# Reading a minibinder interface on an Oricola DUF1697 protein

The target is a DUF1697 domain-containing protein from Oricola, and the binder is a 69-residue minibinder.

Target sequence: MTVWIALLRGINVGGKHIVPMKRLRELLEGAGFSDVRTYIQSGNCVFVAPSKDRGSVAATVSGLIEGEFGFRPSTFVLSPQELQAALDANPFPADEPKAVHLHFLDGPPKKADLDGLREIAQPGEDCALVGEVLYLYLPHGAGRSPLAQKLGQFVKADMTARNIGSVRKIAELAADAPGA

Starting binder sequence: MTIEELQEETGLDFEEFKPEIAELLSEEEFVQSLEMFLADLEEPPTNEDLEELEEEVEFILAEARRERQ

Every structure and every binding effect described below was computed, not measured; plausible as they may be, they are predictions only.

## Helix 2 beside Lys98

The first variant carried a single swap, Glu16Asp, on the binder's second helix. In the starting design, which served as the first baseline, Glu16 formed a salt bridge with target Lys98. Aspartate keeps the negative charge but is one carbon shorter.

From what the model says, Glu16Asp likely has no real effect on binding, so the starting design remained the baseline. Asp16 let go of Lys98 and paired with target Arg144 instead. One salt bridge had replaced another, which may be why the prediction hardly moved: this edge of the target offers more than one positive partner to an acid.

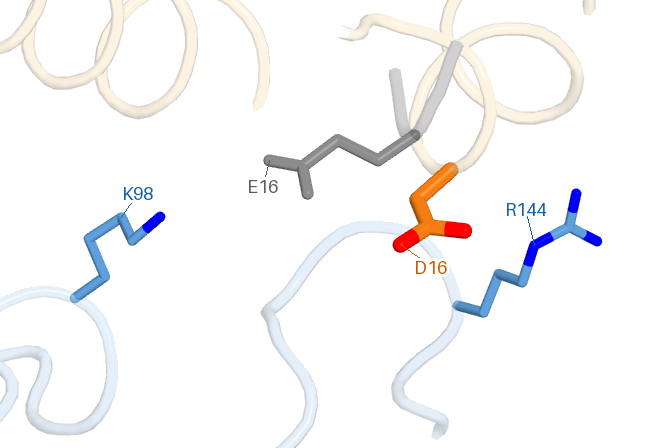
Binder Glu16Asp with target Lys98 and Arg144; the old side chain is gray, the new one orange and the target's residues blue. Throughout, dashed lines are the polar contacts of just the one model drawn; the text counts only contacts that most of the models share.

## The middle of helix 4

The next variant made the same kind of change on the fourth helix: Glu55Asp. Glu55 hydrogen-bonded to target Tyr39 and Ser166, packed against Ser166, and formed a salt bridge with target Lys169.

When Glu55Asp is applied, contact with the target should strengthen, by a plain margin, and this variant became the new baseline. The shorter Asp55 gave up the salt bridge with Lys169. It kept its hydrogen bonds to Tyr39 and Ser166 and added one to target Asn163. A likely reading is that a compact acid suits this cluster of polar groups, and that the bonds there are worth more than a longer reach to the lysine.

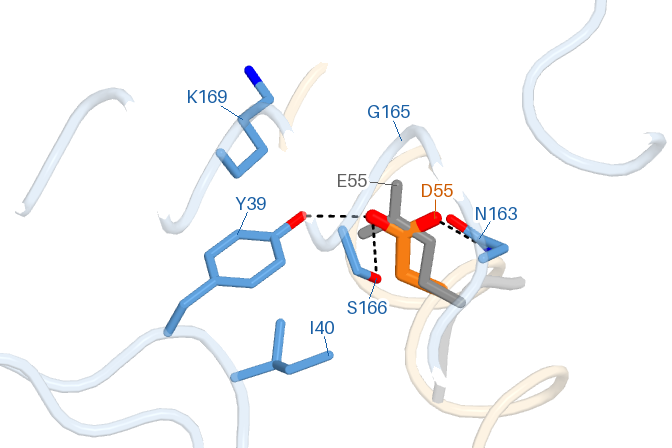
Binder Glu55Asp among target Tyr39, Ile40, Asn163, Gly165, Ser166 and Lys169.

One helical turn on from residue 55 lies Glu58, and the next variant swapped it for the uncharged amide of the same length: Glu58Gln. In the baseline, Glu58 made only light contact with target Lys98, His101 and Asn163.

Consider Glu58Gln, which tends to leave predicted binding alone; the baseline stayed as it was. On paper the glutamine did more, hydrogen-bonding to the backbone of Lys98 and to Asn163 and packing against both residues. One possible explanation is that the swap also removed a negative charge from beside a lysine, so that the gain and the loss roughly cancelled.

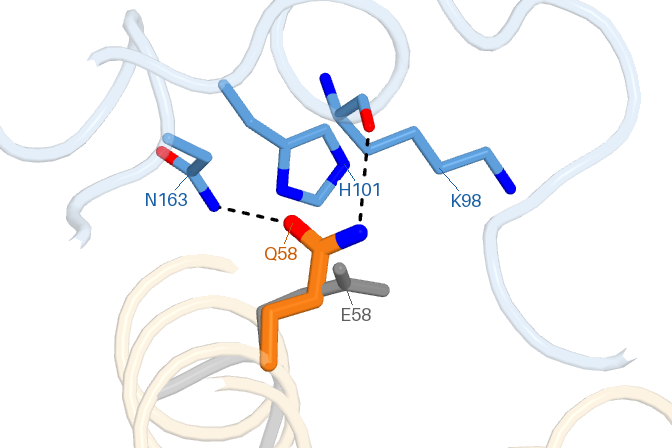
Binder Glu58Gln with target Lys98, His101 and Asn163.

Three swaps then came together: Asp55Met/Phe59Leu/Gln69Tyr. Asp55 held the hydrogen bonds to target Tyr39, Asn163 and Ser166 just described. Phe59, further along the same helix, packed on target Ser42 and Arg162. Gln69, the binder's final residue, hydrogen-bonded to the backbone of target Ala148, Gln149 and Gly152 and packed against Leu151 and Gly152.

Of the two, the baseline and the Asp55Met/Phe59Leu/Gln69Tyr variant, the better predicted binder of the target is the baseline, and by a wide margin. Met55 lost all three hydrogen bonds and merely packed against target Gly165. Leu59 still packed on Ser42 and Arg162. Tyr69 still bonded to the backbone of Ala148 and Gln149, moved a third bond from Gly152 to Lys150, and packed along Gln149, Lys150 and Gly152. The most visible loss was at position 55, where a greasy side chain cannot satisfy polar neighbors, but with three swaps made at once the blame can't be assigned with certainty.

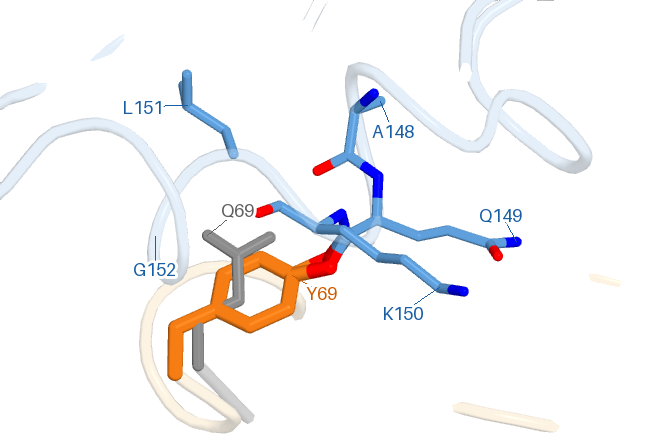
Binder Gln69Tyr along target Ala148, Gln149, Lys150, Leu151 and Gly152.

## Helix 3 against the glycine loop

Ser33 sits on the third helix, facing a target loop that runs through Asn12, Val13, Gly14 and Gly15. The swap was Ser33Asn, which exchanges a small polar side chain for a larger one. Ser33 hydrogen-bonded to the backbone of target Gly14.

From what the model says, Ser33Asn likely diminishes binding, and severely; the baseline held. Asn33 actually gained local contacts. It kept the bond to the Gly14 backbone, added one to the backbone of Asn12, and packed on Val13 and Gly14. Elsewhere, though, Glu16 lost its salt bridge with Lys98, Glu20 stopped packing on target Gly143, and Met36 came away from target Pro20. Perhaps the extra bulk didn't fit against the loop and disturbed the way the rest of the binder sat.

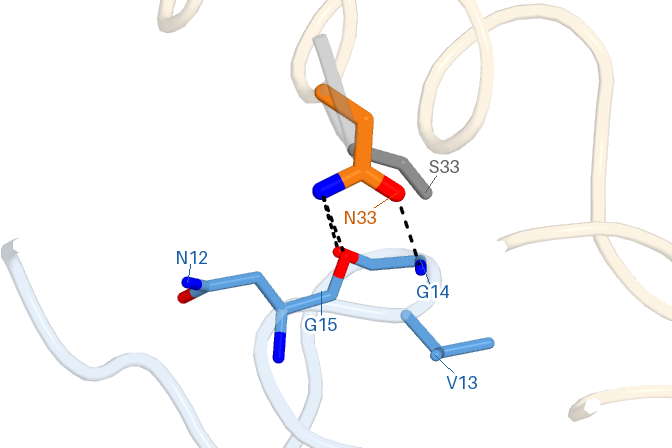
Binder Ser33Asn against target Asn12, Val13, Gly14 and Gly15.

## The end of helix 4

Near the end of the fourth helix, the next swap was Arg66Leu. Arg66 packed on target Met159 and hydrogen-bonded to the backbone of target Ala157, but it also sat close to target Arg9, which carries the same positive charge.

When Arg66Leu is applied, contact with the target should strengthen, again plainly, and the variant was taken forward as the baseline. Leu66 kept the packing on Met159 and extended it to Thr160, while Gln69 picked up a bond to the backbone of Leu151. The likely reason is simple: the swap removed a positive charge from beside Arg9 and put a nonpolar side chain against a methionine.

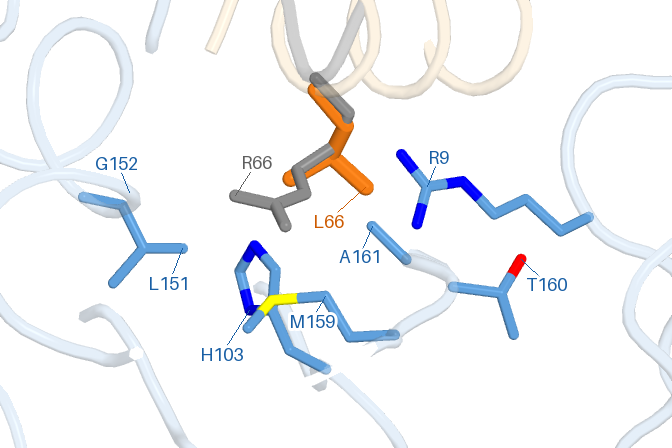
Binder Arg66Leu with target Arg9, His103, Leu151, Gly152, Met159, Thr160 and Ala161.

## The end of helix 3, and beyond

Asp40 lies at the far end of the third helix, where it only brushed target Gln41. The swap was Asp40Gln.

Consider Asp40Gln, which tends to leave predicted binding alone; the baseline didn't change. Gln40 touched the target's Gln41 as lightly as the aspartate had. A side chain with so little contact probably has little to offer or to lose.

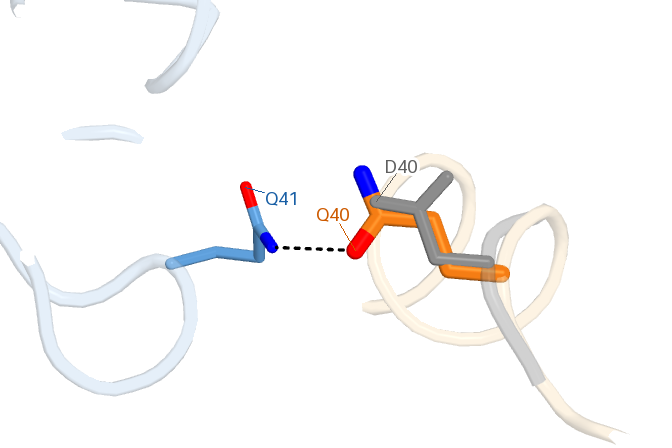
Binder Asp40Gln beside target Gln41.

Another triple followed, Gln32Lys/Glu58Gln/Phe59Tyr, spread across helices 3 and 4. Gln32 lightly touched target Gly14 and Gly15. Glu58 packed on Lys98 and hydrogen-bonded to Asn163. Phe59 packed on target Val13, Ser42 and Arg162.

Of the two, the baseline and the Gln32Lys/Glu58Gln/Phe59Tyr variant, the better predicted binder of the target is neither, and the baseline was kept. Lys32 packed on Gly15. Gln58 again added a bond to the backbone of Lys98. Tyr59 kept all the packing of the phenylalanine, and its hydroxyl allowed new hydrogen bonds to the backbone of target Gly10 and Ile11. Gln69, meanwhile, stopped packing on Leu151. The contacts alone don't explain why the additions brought no predicted gain.

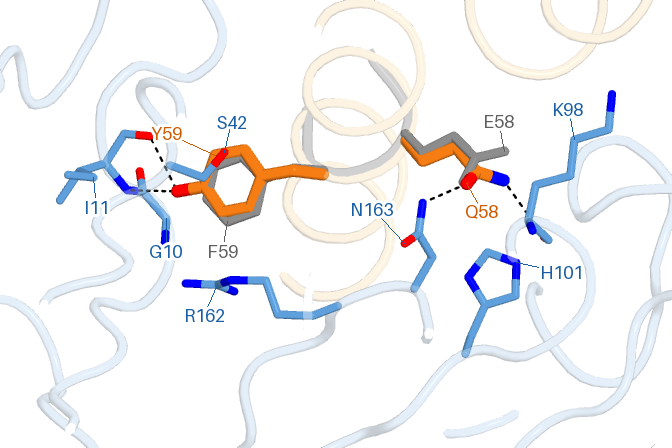
Binder Phe59Tyr and Glu58Gln with target Gly10, Ile11, Ser42, Lys98, His101, Arg162 and Asn163.

Asp40Gln then returned in company, as Leu12Phe/Phe17Tyr/Asp40Gln. Leu12, in a loop, and Phe17, on helix 2, had no steady contact with the target, and Asp40 still only grazed Gln41.

From what the model says, Leu12Phe/Phe17Tyr/Asp40Gln likely enhances binding, by a plain margin, and all three swaps were carried into the new baseline. Yet the interface had scarcely changed. Phe12 still had no steady target contact, Tyr17 came just within reach of Lys98, Gln40 behaved as before, and Gln69 lost its packing on Leu151. Asp40Gln alone had made no difference on the same background, so the predicted gain probably depends on Leu12Phe, Phe17Tyr or the combination. The contacts don't say which, or why.

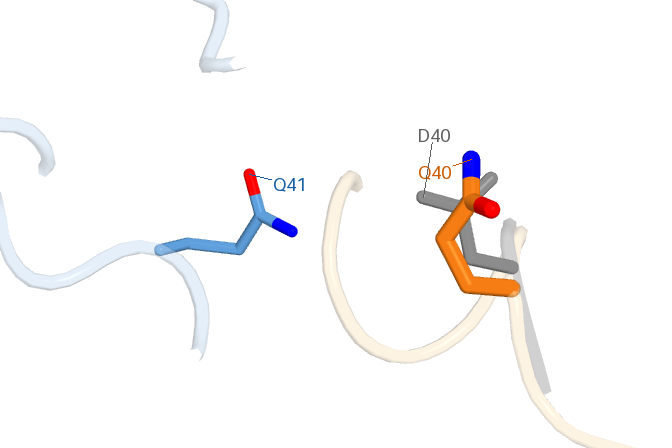
Binder Asp40Gln beside target Gln41, as part of the Leu12Phe/Phe17Tyr/Asp40Gln variant.

## Charges along the rim

Glu23, on helix 2, was swapped for an aromatic: Glu23Tyr. In the baseline it barely reached target Gln149.

When Glu23Tyr is applied, contact with the target should persist essentially unchanged, and the baseline stood. Tyr23 had no steady contact of its own, though Gln69 regained its packing on Leu151. With so little at stake in the original contact, a flat prediction is unsurprising.

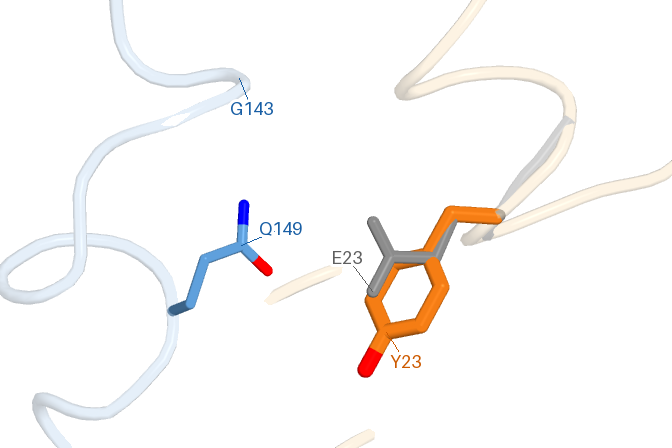
Binder Glu23Tyr near target Gly143 and Gln149.

On helix 4, the next swap reversed a charge: Glu54Arg. Glu54 packed on Lys98 and formed a salt bridge with it, but it also sat close to target Glu96, another acid.

Consider Glu54Arg, which tends to leave predicted binding alone, so the baseline remained. Arg54 lost the salt bridge and packed on target Pro97 instead, while neighboring Asp55 gained packing on Gly165 and a bond to the backbone of Ser166. With an acid and a base both close by, either sign of charge finds something to like and something to dislike, which may explain the balance.

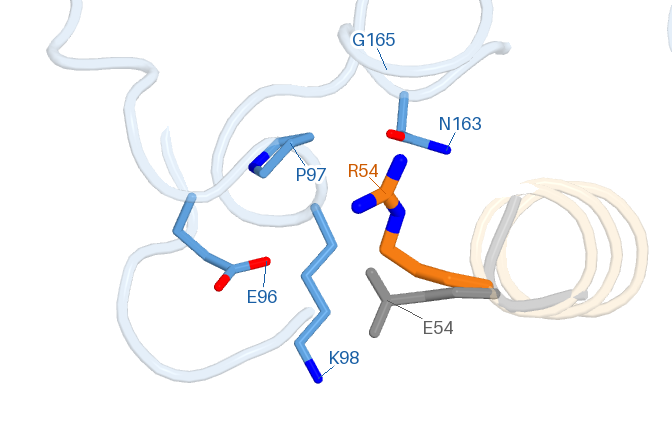
Binder Glu54Arg with target Glu96, Pro97, Lys98, Asn163 and Gly165.

## Phe59 and its surroundings

The next variant trimmed several side chains: Pro19Asn/Leu25Ala/Phe59Ala. Pro19 and Leu25 made only slight contact, with target Arg144 and Gly14 respectively. Phe59 was the substantial one, packed on Val13, Ser42 and Arg162.

Of the two, the baseline and the Pro19Asn/Leu25Ala/Phe59Ala variant, the better predicted binder of the target is the baseline, by a plain margin. Ala59 kept only a faint touch on Ser42, Ala25 lost its contact, and Asn19 was much like the proline. Nearby Glu63 gained a salt bridge with Arg9 but lost its hydrogen bonds to Thr160 and to the backbone of Gly10 and Ala161. The missing aromatic bulk at 59 is a reasonable suspect, though the other two swaps can't be ruled out.

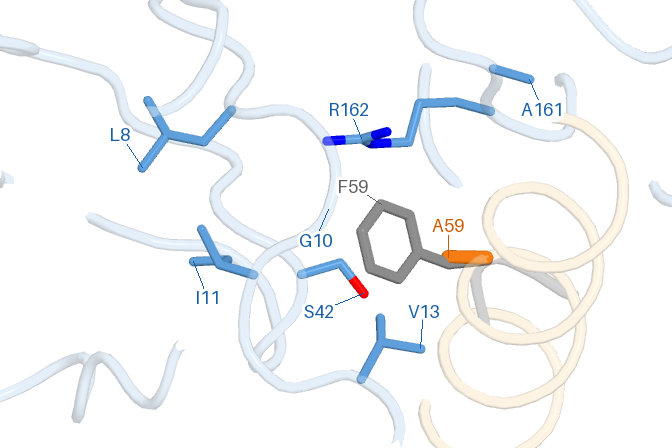
Binder Phe59Ala near target Leu8, Gly10, Ile11, Val13, Ser42, Ala161 and Arg162.

## Back to helix 2

Position 16 came up again, this time as Glu16Trp. Glu16 still held its salt bridge with Lys98.

From what the model says, Glu16Trp likely has no real effect on binding, and the baseline was retained. Trp16 spread over Lys98 and target His140 and Gly141. Its broad aromatic surface may have made up for the lost charge pairing.

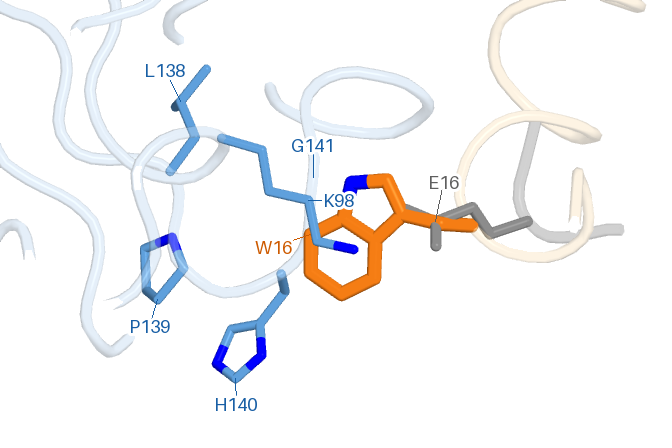
Binder Glu16Trp over target Lys98, Leu138, Pro139, His140 and Gly141.

## Helix 4 over Ile40 and Gln41

Glu56 looked like one of the busier residues: it packed on target Ile40 and Gln41 and hydrogen-bonded to Ser42 and to the backbone of Gln41. The swap was Glu56Ser.

When Glu56Ser is applied, contact with the target should persist at about the same predicted strength, and the baseline was unaltered. Yet Ser56 only skimmed Ile40, and the hydrogen bonds were gone. Perhaps the glutamate's bonds gained little beyond what it gave up by leaving water. A long list of contacts is not always a list of valuable ones.

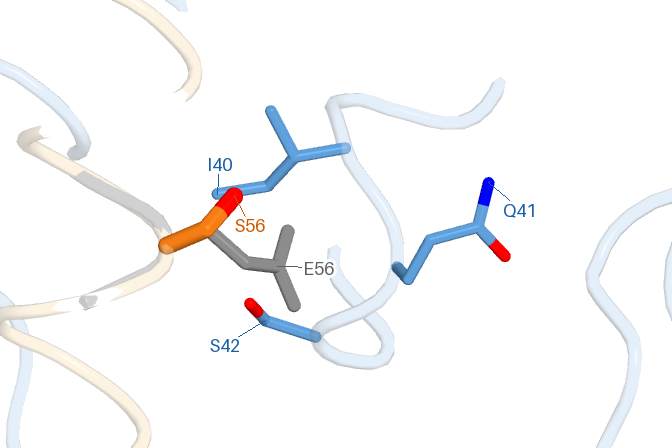
Binder Glu56Ser near target Ile40, Gln41 and Ser42.

Next came Phe37Thr/Asp55Tyr/Glu63Ile. Phe37, on helix 3, lightly touched Ile40 and Gln41. Asp55 hydrogen-bonded to Tyr39 and Asn163 and packed on Tyr39 and Ser166. Glu63 packed on Gly10 and hydrogen-bonded to Thr160 and to the backbone of Gly10 and Ala161.

Consider Phe37Thr/Asp55Tyr/Glu63Ile, which tends to worsen predicted binding, plainly so; the baseline stayed in place. Tyr55 packed broadly on Tyr39, Asn163, Gly165 and Ser166 but made no hydrogen bonds. Ile63 packed on Gly10 and Val13 and likewise lost its bonds. Thr37 barely touched Gln41. Replacing two hydrogen-bonding acids with bulkier or greasier side chains is the likeliest problem, but the swaps weren't separated.

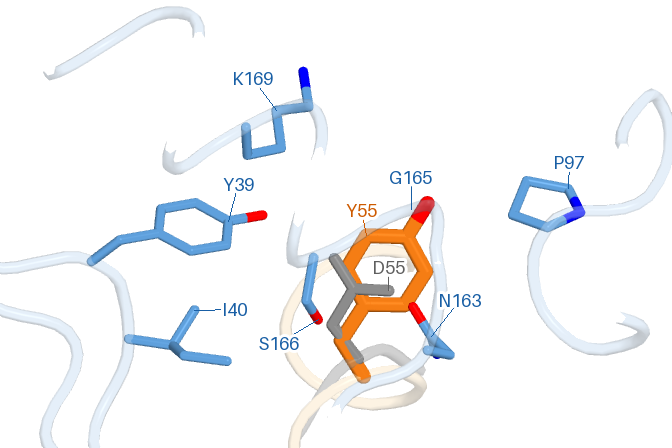
Binder Asp55Tyr among target Tyr39, Ile40, Pro97, Asn163, Gly165, Ser166 and Lys169.

## Position 40 once more

Gln40, carried in the baseline since the Leu12Phe/Phe17Tyr/Asp40Gln variant, was swapped for an aromatic: Gln40Tyr. It had only a light touch on Gln41.

Of the two, the baseline and the Gln40Tyr variant, the better predicted binder of the target is neither, so the baseline kept its place. Tyr40 still only grazed Gln41, though Phe37 now packed on Ile40. The larger side chain seems to have found little extra surface to use.

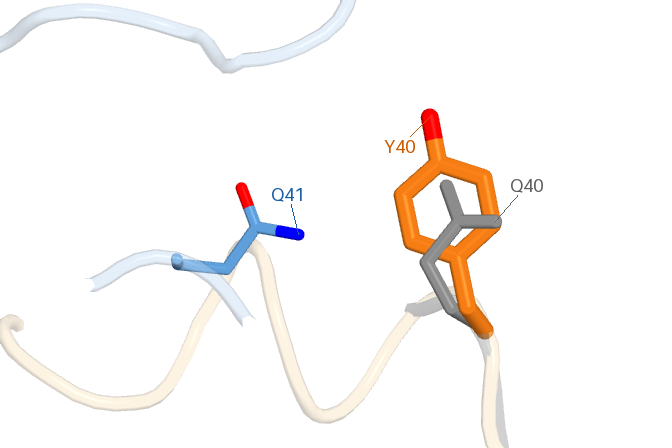
Binder Gln40Tyr beside target Gln41.

## The whole complex

The best design overall is therefore the one that combines Glu55Asp, Arg66Leu, Leu12Phe, Phe17Tyr and Asp40Gln. It is predicted to bind far better than the starting design.

Final binder sequence: MTIEELQEETGFDFEEYKPEIAELLSEEEFVQSLEMFLAQLEEPPTNEDLEELEDEVEFILAEARLERQ

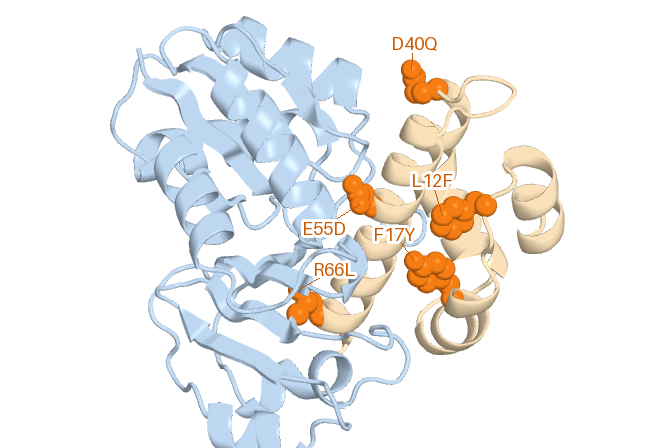
The whole final complex, with the target in pale blue, the binder in pale orange, and the side chains that differ from the start as orange spheres.

## What this target wants from a binder

The predictions favor a fourth helix that carries most of the interface. At position 55 they favor a short acid, to hydrogen-bond with target Tyr39 and its polar neighbors. Aspartate beat glutamate in a clean comparison, while methionine and tyrosine appeared only in weaker combinations. At 66 they favor a nonpolar side chain against Met159 and Thr160 over a positive charge near Arg9.

Position 59 seems to want an aromatic. Tyrosine held level with phenylalanine in a combined variant, while leucine and alanine sat in combinations that fell behind. Glutamate at 63 and glutamine at 69 both bond to the target's backbone and look worth keeping, though their replacements were never tested alone.

On helix 3, position 33 should stay small: serine was strongly favored over asparagine, even though asparagine made more contacts.

Other positions are forgiving. Residues 16, 23, 40, 54, 56 and 58 each accepted a substantial change with little predicted effect, so they offer room to adjust other properties. Positions 12 and 17 deserve a closer look one at a time, since their apparent benefit is unexplained.

The predictions advise against bulk beside the glycine loop, a positive charge beside Arg9 and, more tentatively, greasy replacements for the acids at 55 and 63. They also suggest caution in counting contacts: here, more of them did not reliably mean a better predicted binder.